# Fitting a minibinder to HDDC2

This site on the 5'-deoxynucleotidase HDDC2 mixes nonpolar side chains with acidic and basic ones. Covering the former is generally favorable, but stripping water from the latter costs energy unless they find new partners. A binder has to manage both at once.

Target sequence: MALKDDGNVLDFMLILGNLKKNKRTGWILRGVPAPESVADHMYRMAILAMLLDEKASLDQSVPEGHPLDKNRCIKVALVHDMCEAVVGDITPYCGVSVEDKHCQEKAAMIDMCEKLQKNLADEILELYEEYENQETLEAQTVKDLDRFEMILQAYEYEVEHRREDKPQYLEEFFESTKGKFKNPQVQGWVRRLYELRQVLHSPSSKSPPAVPAGSAGNSPTSSPT

Starting binder sequence: SEAEENEELREEYLKLYKQLKAQLESGVYPDYYDDDDADEETKAERIKSDLAFVKEKIEELSQ

Here is the predicted structure of the unmutated complex.
Amino acid sequence: MALKDDGNVLDFMLILGNLKKNKRTGWILRGVPAPESVADHMYRMAILAMLLDEKASLDQSVPEGHPLDKNRCIKVALVHDMCEAVVGDITPYCGVSVEDKHCQEKAAMIDMCEKLQKNLADEILELYEEYENQETLEAQTVKDLDRFEMILQAYEYEVEHRREDKPQYLEEFFESTKGKFKNPQVQGWVRRLYELRQVLHSPSSKSPPAVPAGSAGNSPTSSPT
Amino acid sequence: SEAEENEELREEYLKLYKQLKAQLESGVYPDYYDDDDADEETKAERIKSDLAFVKEKIEELSQ
């Protein structure tokens, strides 16, 4: 067993590598080509957490004297979906209830964390449970970020992969999250995103300015020779 | 080659759609809506709609 202690971190990281390979199911179901991985989603959530204003949450929904701990939010975002490295975003053992799925996810987290030293394992499991319980301001805020990152990605796909027959083909993700955002700063981001999306789908719009992947492809000097 | 890469991508998506079909046929409500609060009628309709889409894609990719 002592010979495996240094290798246990490697075993943990090799399992986590699956997050980079696991495609997000929601985009697959809508025929989005080459969709993002679970890791891509989690990375942008962590960046969004970094951009939060810790004081903005004090206005209306935060107990007195405790600003949002955005470093805690970053950690929760990075941990919350780690179990998908084991159970995946699409599970081959279908038919399980919500309770059974939660048990499978928790078992996966425990199994992964057993590869780590106890203090590290305890920290990661605590962050996972904090997100699952949805009782802290930080966990609830990360849930807002999860939802916002999803609709931001949906908007980007509608820009990149326009469908003339059904321009709003990812509308269900906007509908399923409507009215669920609690953090005032995230609510502002959502309002701005909805404005951008409205412009995108207006009858006179060709496209809003997008990330210039098409511009790079049109450069006469971009040949990879 | 590009033809080999396209065939590998087709096979990958076909595998994913078949896995998703099995999940949807089991009746498990998908996480990707992030709407566990939806009533059972809405959940059932979303499963039915998604299953129909997945079956169509499997047929297209299997040609």

The binder has 63 residues and meets the target through two helices and the loop between them. All structures and outcomes here are computed predictions, untested by experiment. Each mutant is built from and compared with the reference, the best design up to that point.

## The first helix and the central loop

What does S26A, late in the binder's first helix, do? Predicted affinity is about the same. Serine rests against target Cys94 while alanine only grazes it, suggesting that this contact contributes little. The starting design remains the reference.

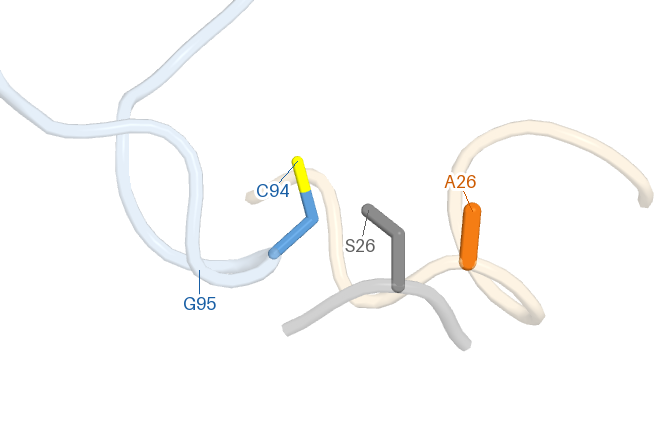
S26A beside target Cys94 and Gly95, with the old side chain gray, the new one orange and target residues blue. These views use one predicted model apiece and draw its polar contacts as dashes; some don't hold up in repeat predictions, and the text doesn't count them.

How does the loop mutation D34Y fare? It is predicted to bind about as well, and is not kept. Aspartate forms salt bridges with target Lys143 and Arg147, but lies near the target's negatively charged Asp146. Tyrosine gives up the bridges, hydrogen bonds to Asp146 and lies against target Arg147 and Met150. The gains and losses may cancel.

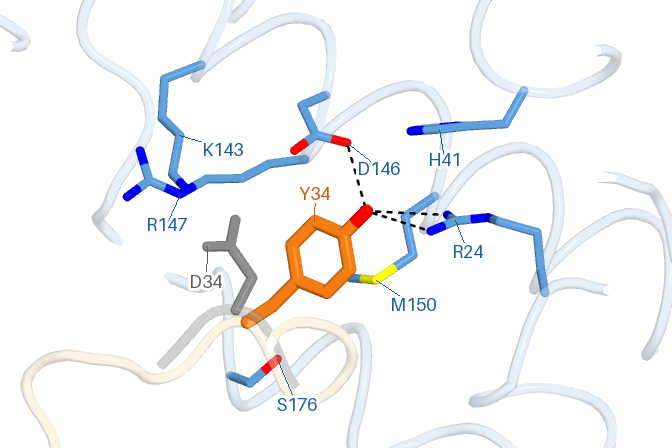
D34Y among target Lys143, Asp146, Arg147 and Met150.

What about Y33M, one position earlier? This mutant is predicted to bind far more tightly. Tyrosine hydrogen bonds to target Arg30 and Glu172. Methionine loses both bonds but keeps the packing against target Glu172 and Phe173 and the backbone hydrogen bond to target Ser176. A flexible nonpolar chain may fit here more comfortably than a rigid ring, although the contacts alone do not explain so large a gain. Y33M is carried forward.

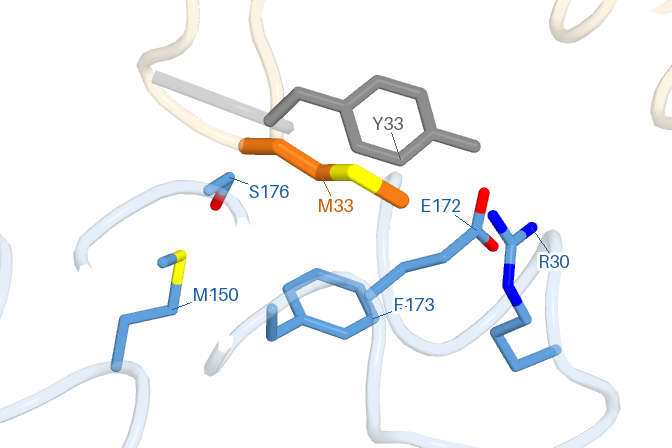
Y33M with target Arg30, Glu172, Phe173 and Ser176.

## The second helix

Does it matter if D50E lengthens an acidic side chain by one carbon? Predicted affinity is far lower, so binder Asp50 stays. Both acids touch target Leu29 and pair with target Arg30. Among several shifts elsewhere, binder Met33 loses its backbone hydrogen bond to target Ser176. Perhaps the longer chain can keep its salt bridge only by displacing the binder.

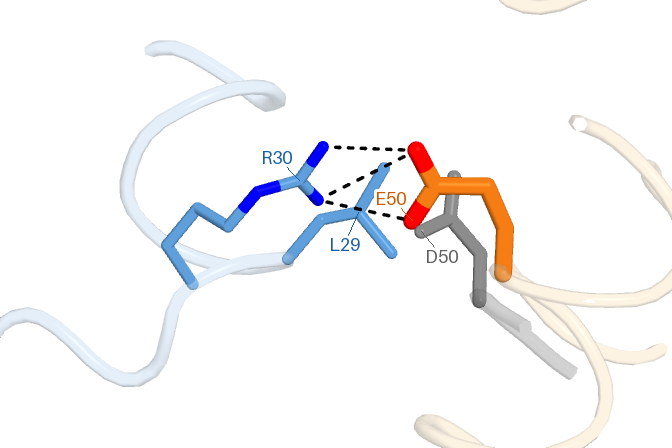
D50E beside target Leu29 and Arg30.

## The end of the first helix and the loop's acidic stretch

How does S26A behave with binder Met33 in place? Predicted binding is again essentially unchanged, and the mutation is dropped. Removing the hydroxyl loosens the contact with target Cys94 as before, with no apparent net cost.

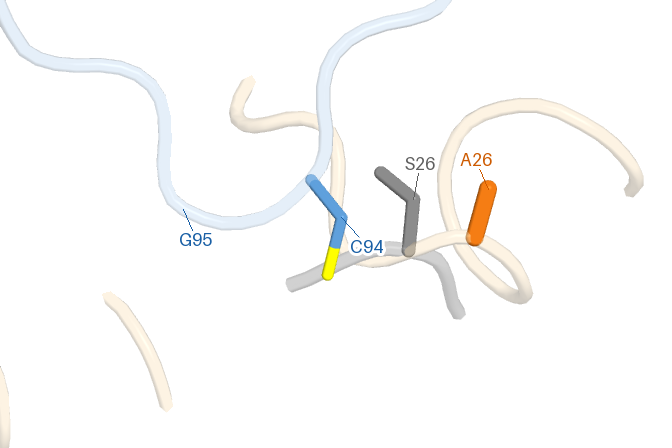
S26A near target Cys94 and Gly95.

What happens with Q23T, a helical turn earlier? The mutant is predicted to bind neither better nor worse. Glutamine skims target Ile90 and Thr91, whereas the branched threonine settles against Ile90. That extra packing seems too modest to matter, and the reference stands.

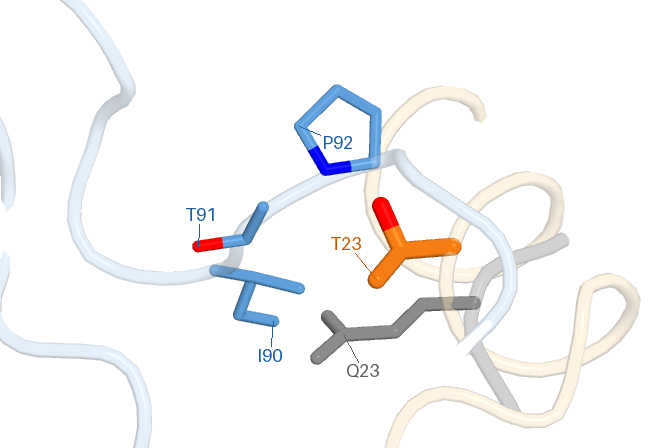
Q23T with target Ile90, Thr91 and Pro92.

And if S26T places threonine farther along the helix? Predicted affinity holds level, so serine stays. Contact with target Cys94 gives way to a light touch on target Tyr93, further evidence that this position is tolerant.

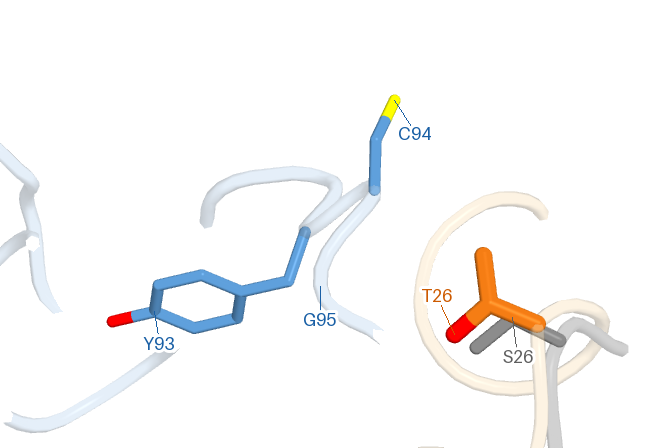
S26T beside target Tyr93, Cys94 and Gly95.

What follows when D34S removes a charge from the loop? Little changes in predicted binding, and the reference is retained. The salt bridges to target Lys143 and Arg147 disappear, but serine hydrogen bonds to target Asp146 and gains a backbone hydrogen bond to Arg147. Trading a repulsion for hydrogen bonds plausibly offsets the lost bridges.

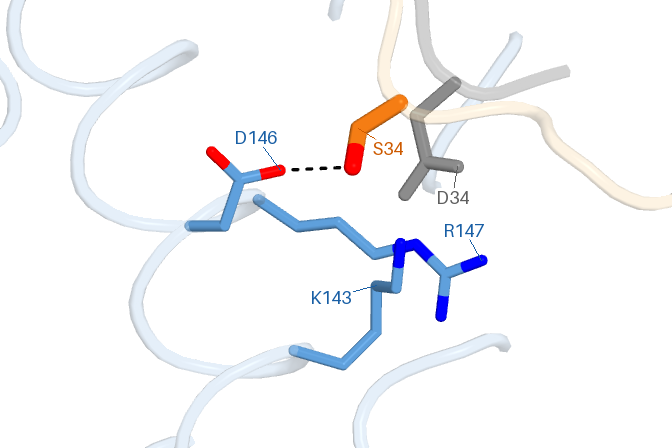
D34S among target Lys143, Asp146 and Arg147.

## The faces of the two helices

How does F53N, in the second helix, affect the design? It is predicted to impair binding severely and is discarded. Phenylalanine covers target Leu29 and Gly31, while the small, polar asparagine finds no lasting partner. Binder Tyr13 and Tyr17 also lose their hydrogen bonds to the backbone of target Ala34 and Ile28, respectively, though Tyr13 picks one up at Ile28. The ring probably both buries nonpolar surface and helps position the neighboring helix.

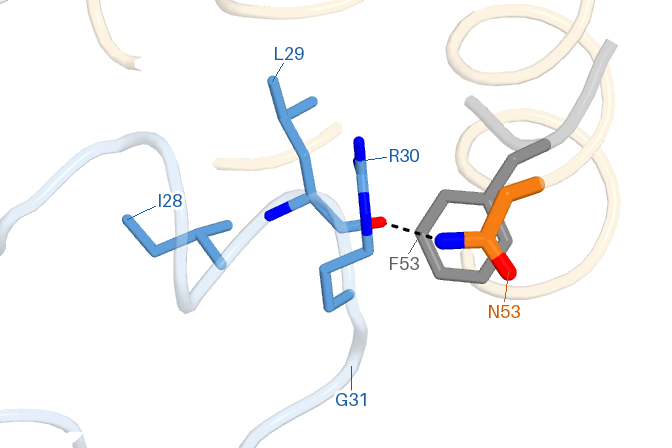
F53N against target Ile28, Leu29, Arg30 and Gly31.

What does the longer side chain of A22Q do in the first helix? Modelled affinity is much the same. Alanine has no consistent target contact, whereas glutamine reaches target Pro92. Restraining a flexible polar chain may cost as much as that contact returns, and alanine stays.

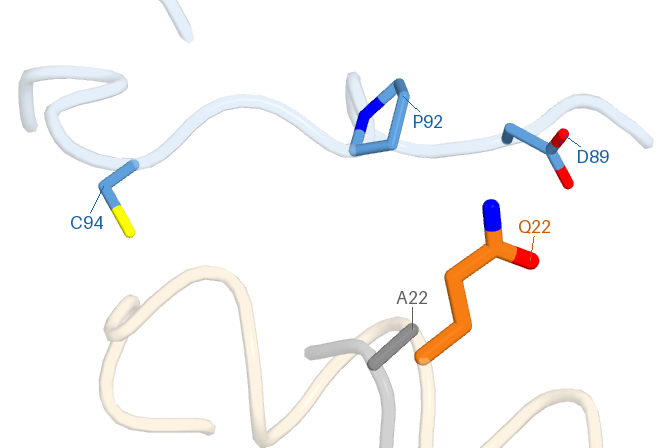
A22Q near target Asp89, Pro92 and Cys94.

## The loop and its flanking helices

What is the effect of P30L in the loop? The mutant is predicted to bind better. Proline makes no sustained contact, and leucine only brushes target Thr25 and Leu29. Nearby, binder Tyr32 gains packing against target Arg30, though some contacts elsewhere are lost. The benefit may be indirect, with the loop settling differently once free of proline's ring. P30L joins Y33M in the reference.

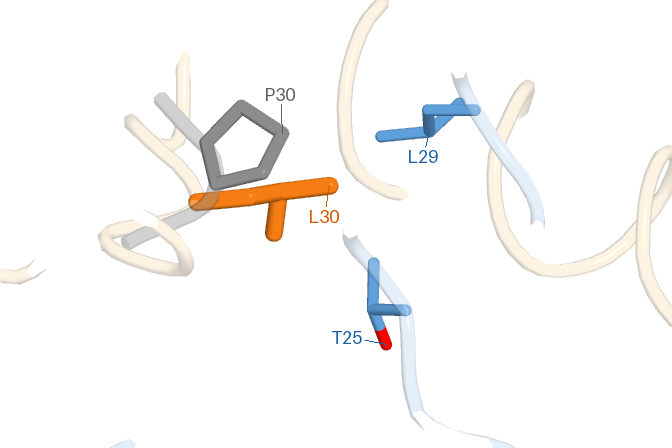
P30L beside target Thr25 and Leu29.

What if M33A trims the loop's methionine to a methyl group? Predicted affinity is lower, so methionine stays. Alanine retains the contact with target Phe173 and the backbone hydrogen bond to target Ser176, but no longer lies against target Glu172 or Ser176. Taken with the tyrosine result, this suggests that the position needs enough length to fill the space, without a bulky ring.

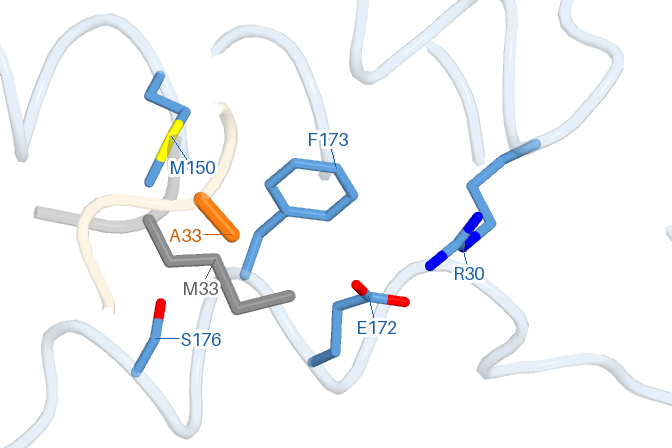
M33A with target Glu172, Phe173 and Ser176.

How does D50E fare alongside the altered loop? It is again predicted to bind much more weakly and is set aside. Glutamate keeps the salt bridge to target Arg30 and even adds packing there. However, binder Glu12 and Tyr13 lose contact with target Lys23, and Tyr13 loses its hydrogen bond to the backbone of target Ala34. In both backgrounds, the extra length appears to preserve the local pairing at the expense of distant ones.

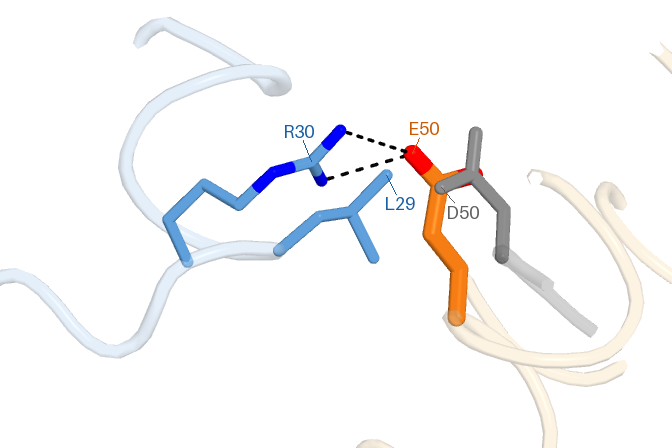
D50E next to target Leu29 and Arg30.

What comes of shortening an amide in the first helix with Q19N? Predicted binding hardly moves, and glutamine is kept. Glutamine leans on target Ile90, while asparagine merely grazes target Gly88. As with Q23T, packing at Ile90 seems to count for little.

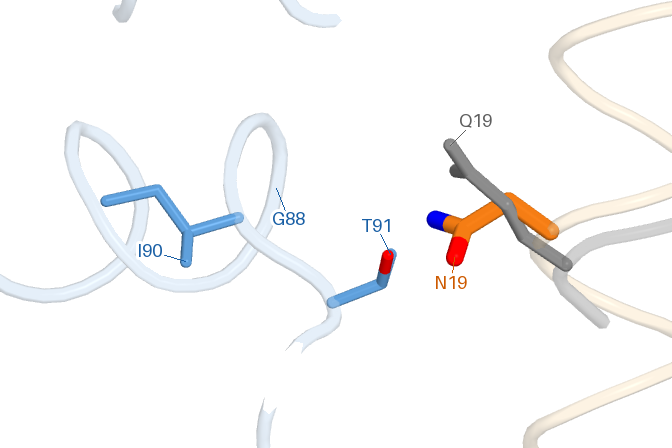
Q19N near target Gly88, Ile90 and Thr91.

What happens when Y32I exchanges a ring in the loop for a branched chain? The mutant is predicted to bind about equally well, leaving the reference unchanged. Isoleucine loses tyrosine's packing and hydrogen bond with target Arg30, but still covers target Thr25, Gly26, Leu29 and Phe173. That coverage may be what matters, although new salt bridges from binder Asp35 and Asp36 to target Lys180 and Arg147 could also compensate.

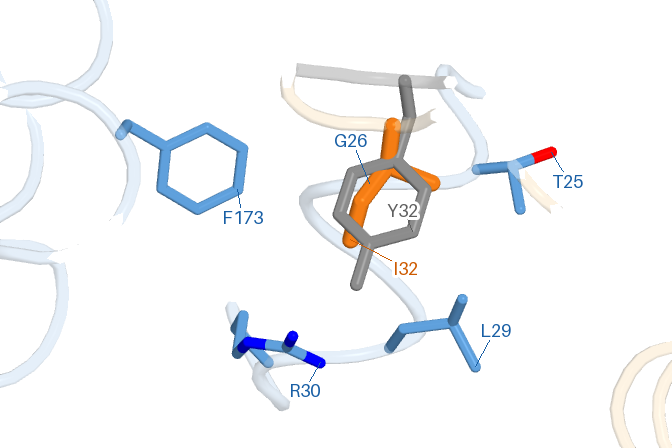
Y32I among target Thr25, Gly26, Leu29, Arg30 and Phe173.

And if L30Y introduces a ring two positions earlier? This is predicted to impair binding, so leucine remains. Its light contact with target Thr25 and Leu29 is replaced by equally faint contact with target Asp89 and Thr91. The larger, more polar tyrosine may not fit where leucine sits, but such slight contacts leave the cause uncertain.

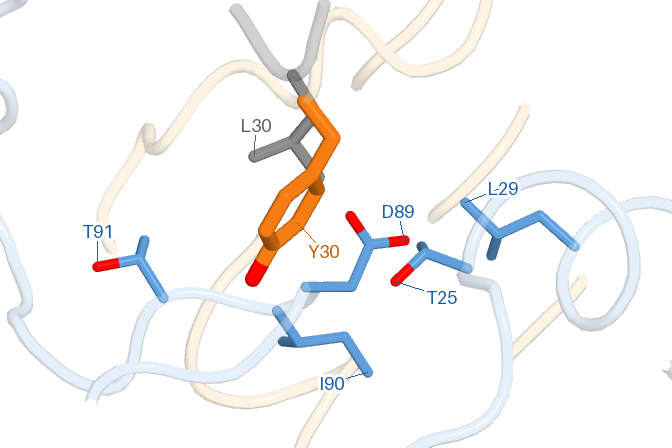
L30Y with target Thr25, Leu29, Asp89 and Thr91.

What does S26A do with both loop mutations present? Once more, predicted affinity is about the same, and the mutation is not adopted. Here serine has no stable target contact and alanine rests on target Cys94. Gaining this contact appears to matter as little as loosening it did.

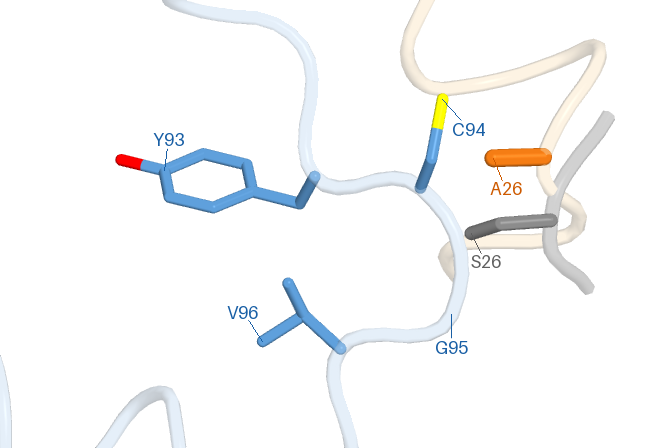
S26A beside target Tyr93, Cys94, Gly95 and Val96.

## The whole interface

The best design carries Y33M and P30L and is predicted to bind far more tightly than the starting binder, with a confidently modelled interface.

Final binder sequence: SEAEENEELREEYLKLYKQLKAQLESGVYLDYMDDDDADEETKAERIKSDLAFVKEKIEELSQ

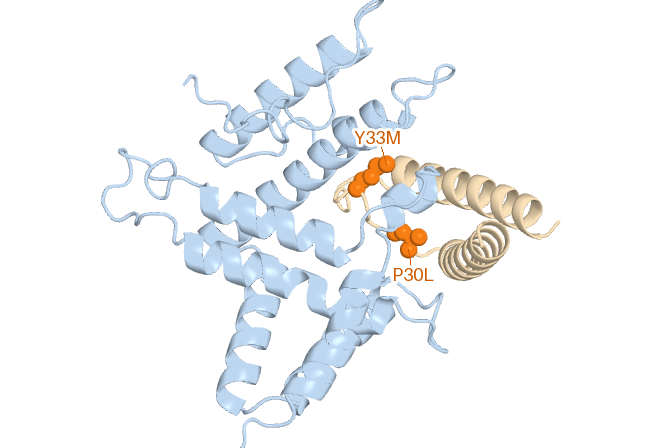
The final complex, with the target pale blue, the binder pale orange and the side chains changed by P30L and Y33M as orange spheres.

The predictions favor a binder that covers the target from Thr25 to Gly31 and from Glu172 to Ser176. In the binder's loop, that means flexible, nonpolar methionine at position 33, a sizable hydrophobic group such as tyrosine or isoleucine at 32, and leucine at 30. In its second helix, they favor the Phe53 ring over target Leu29 and the short Asp50 paired with target Arg30. Binder Tyr13 and Tyr17 add hydrogen bonds to the target backbone in the model, though neither is tested by mutation.

Binder positions 19, 22, 23, 26 and 34 tolerate the substitutions tried, with no clear predicted gain. The predictions argue against tyrosine or alanine at 33, proline or tyrosine at 30, a small polar replacement for Phe53, and a longer acid at 50, even when its salt bridge survives.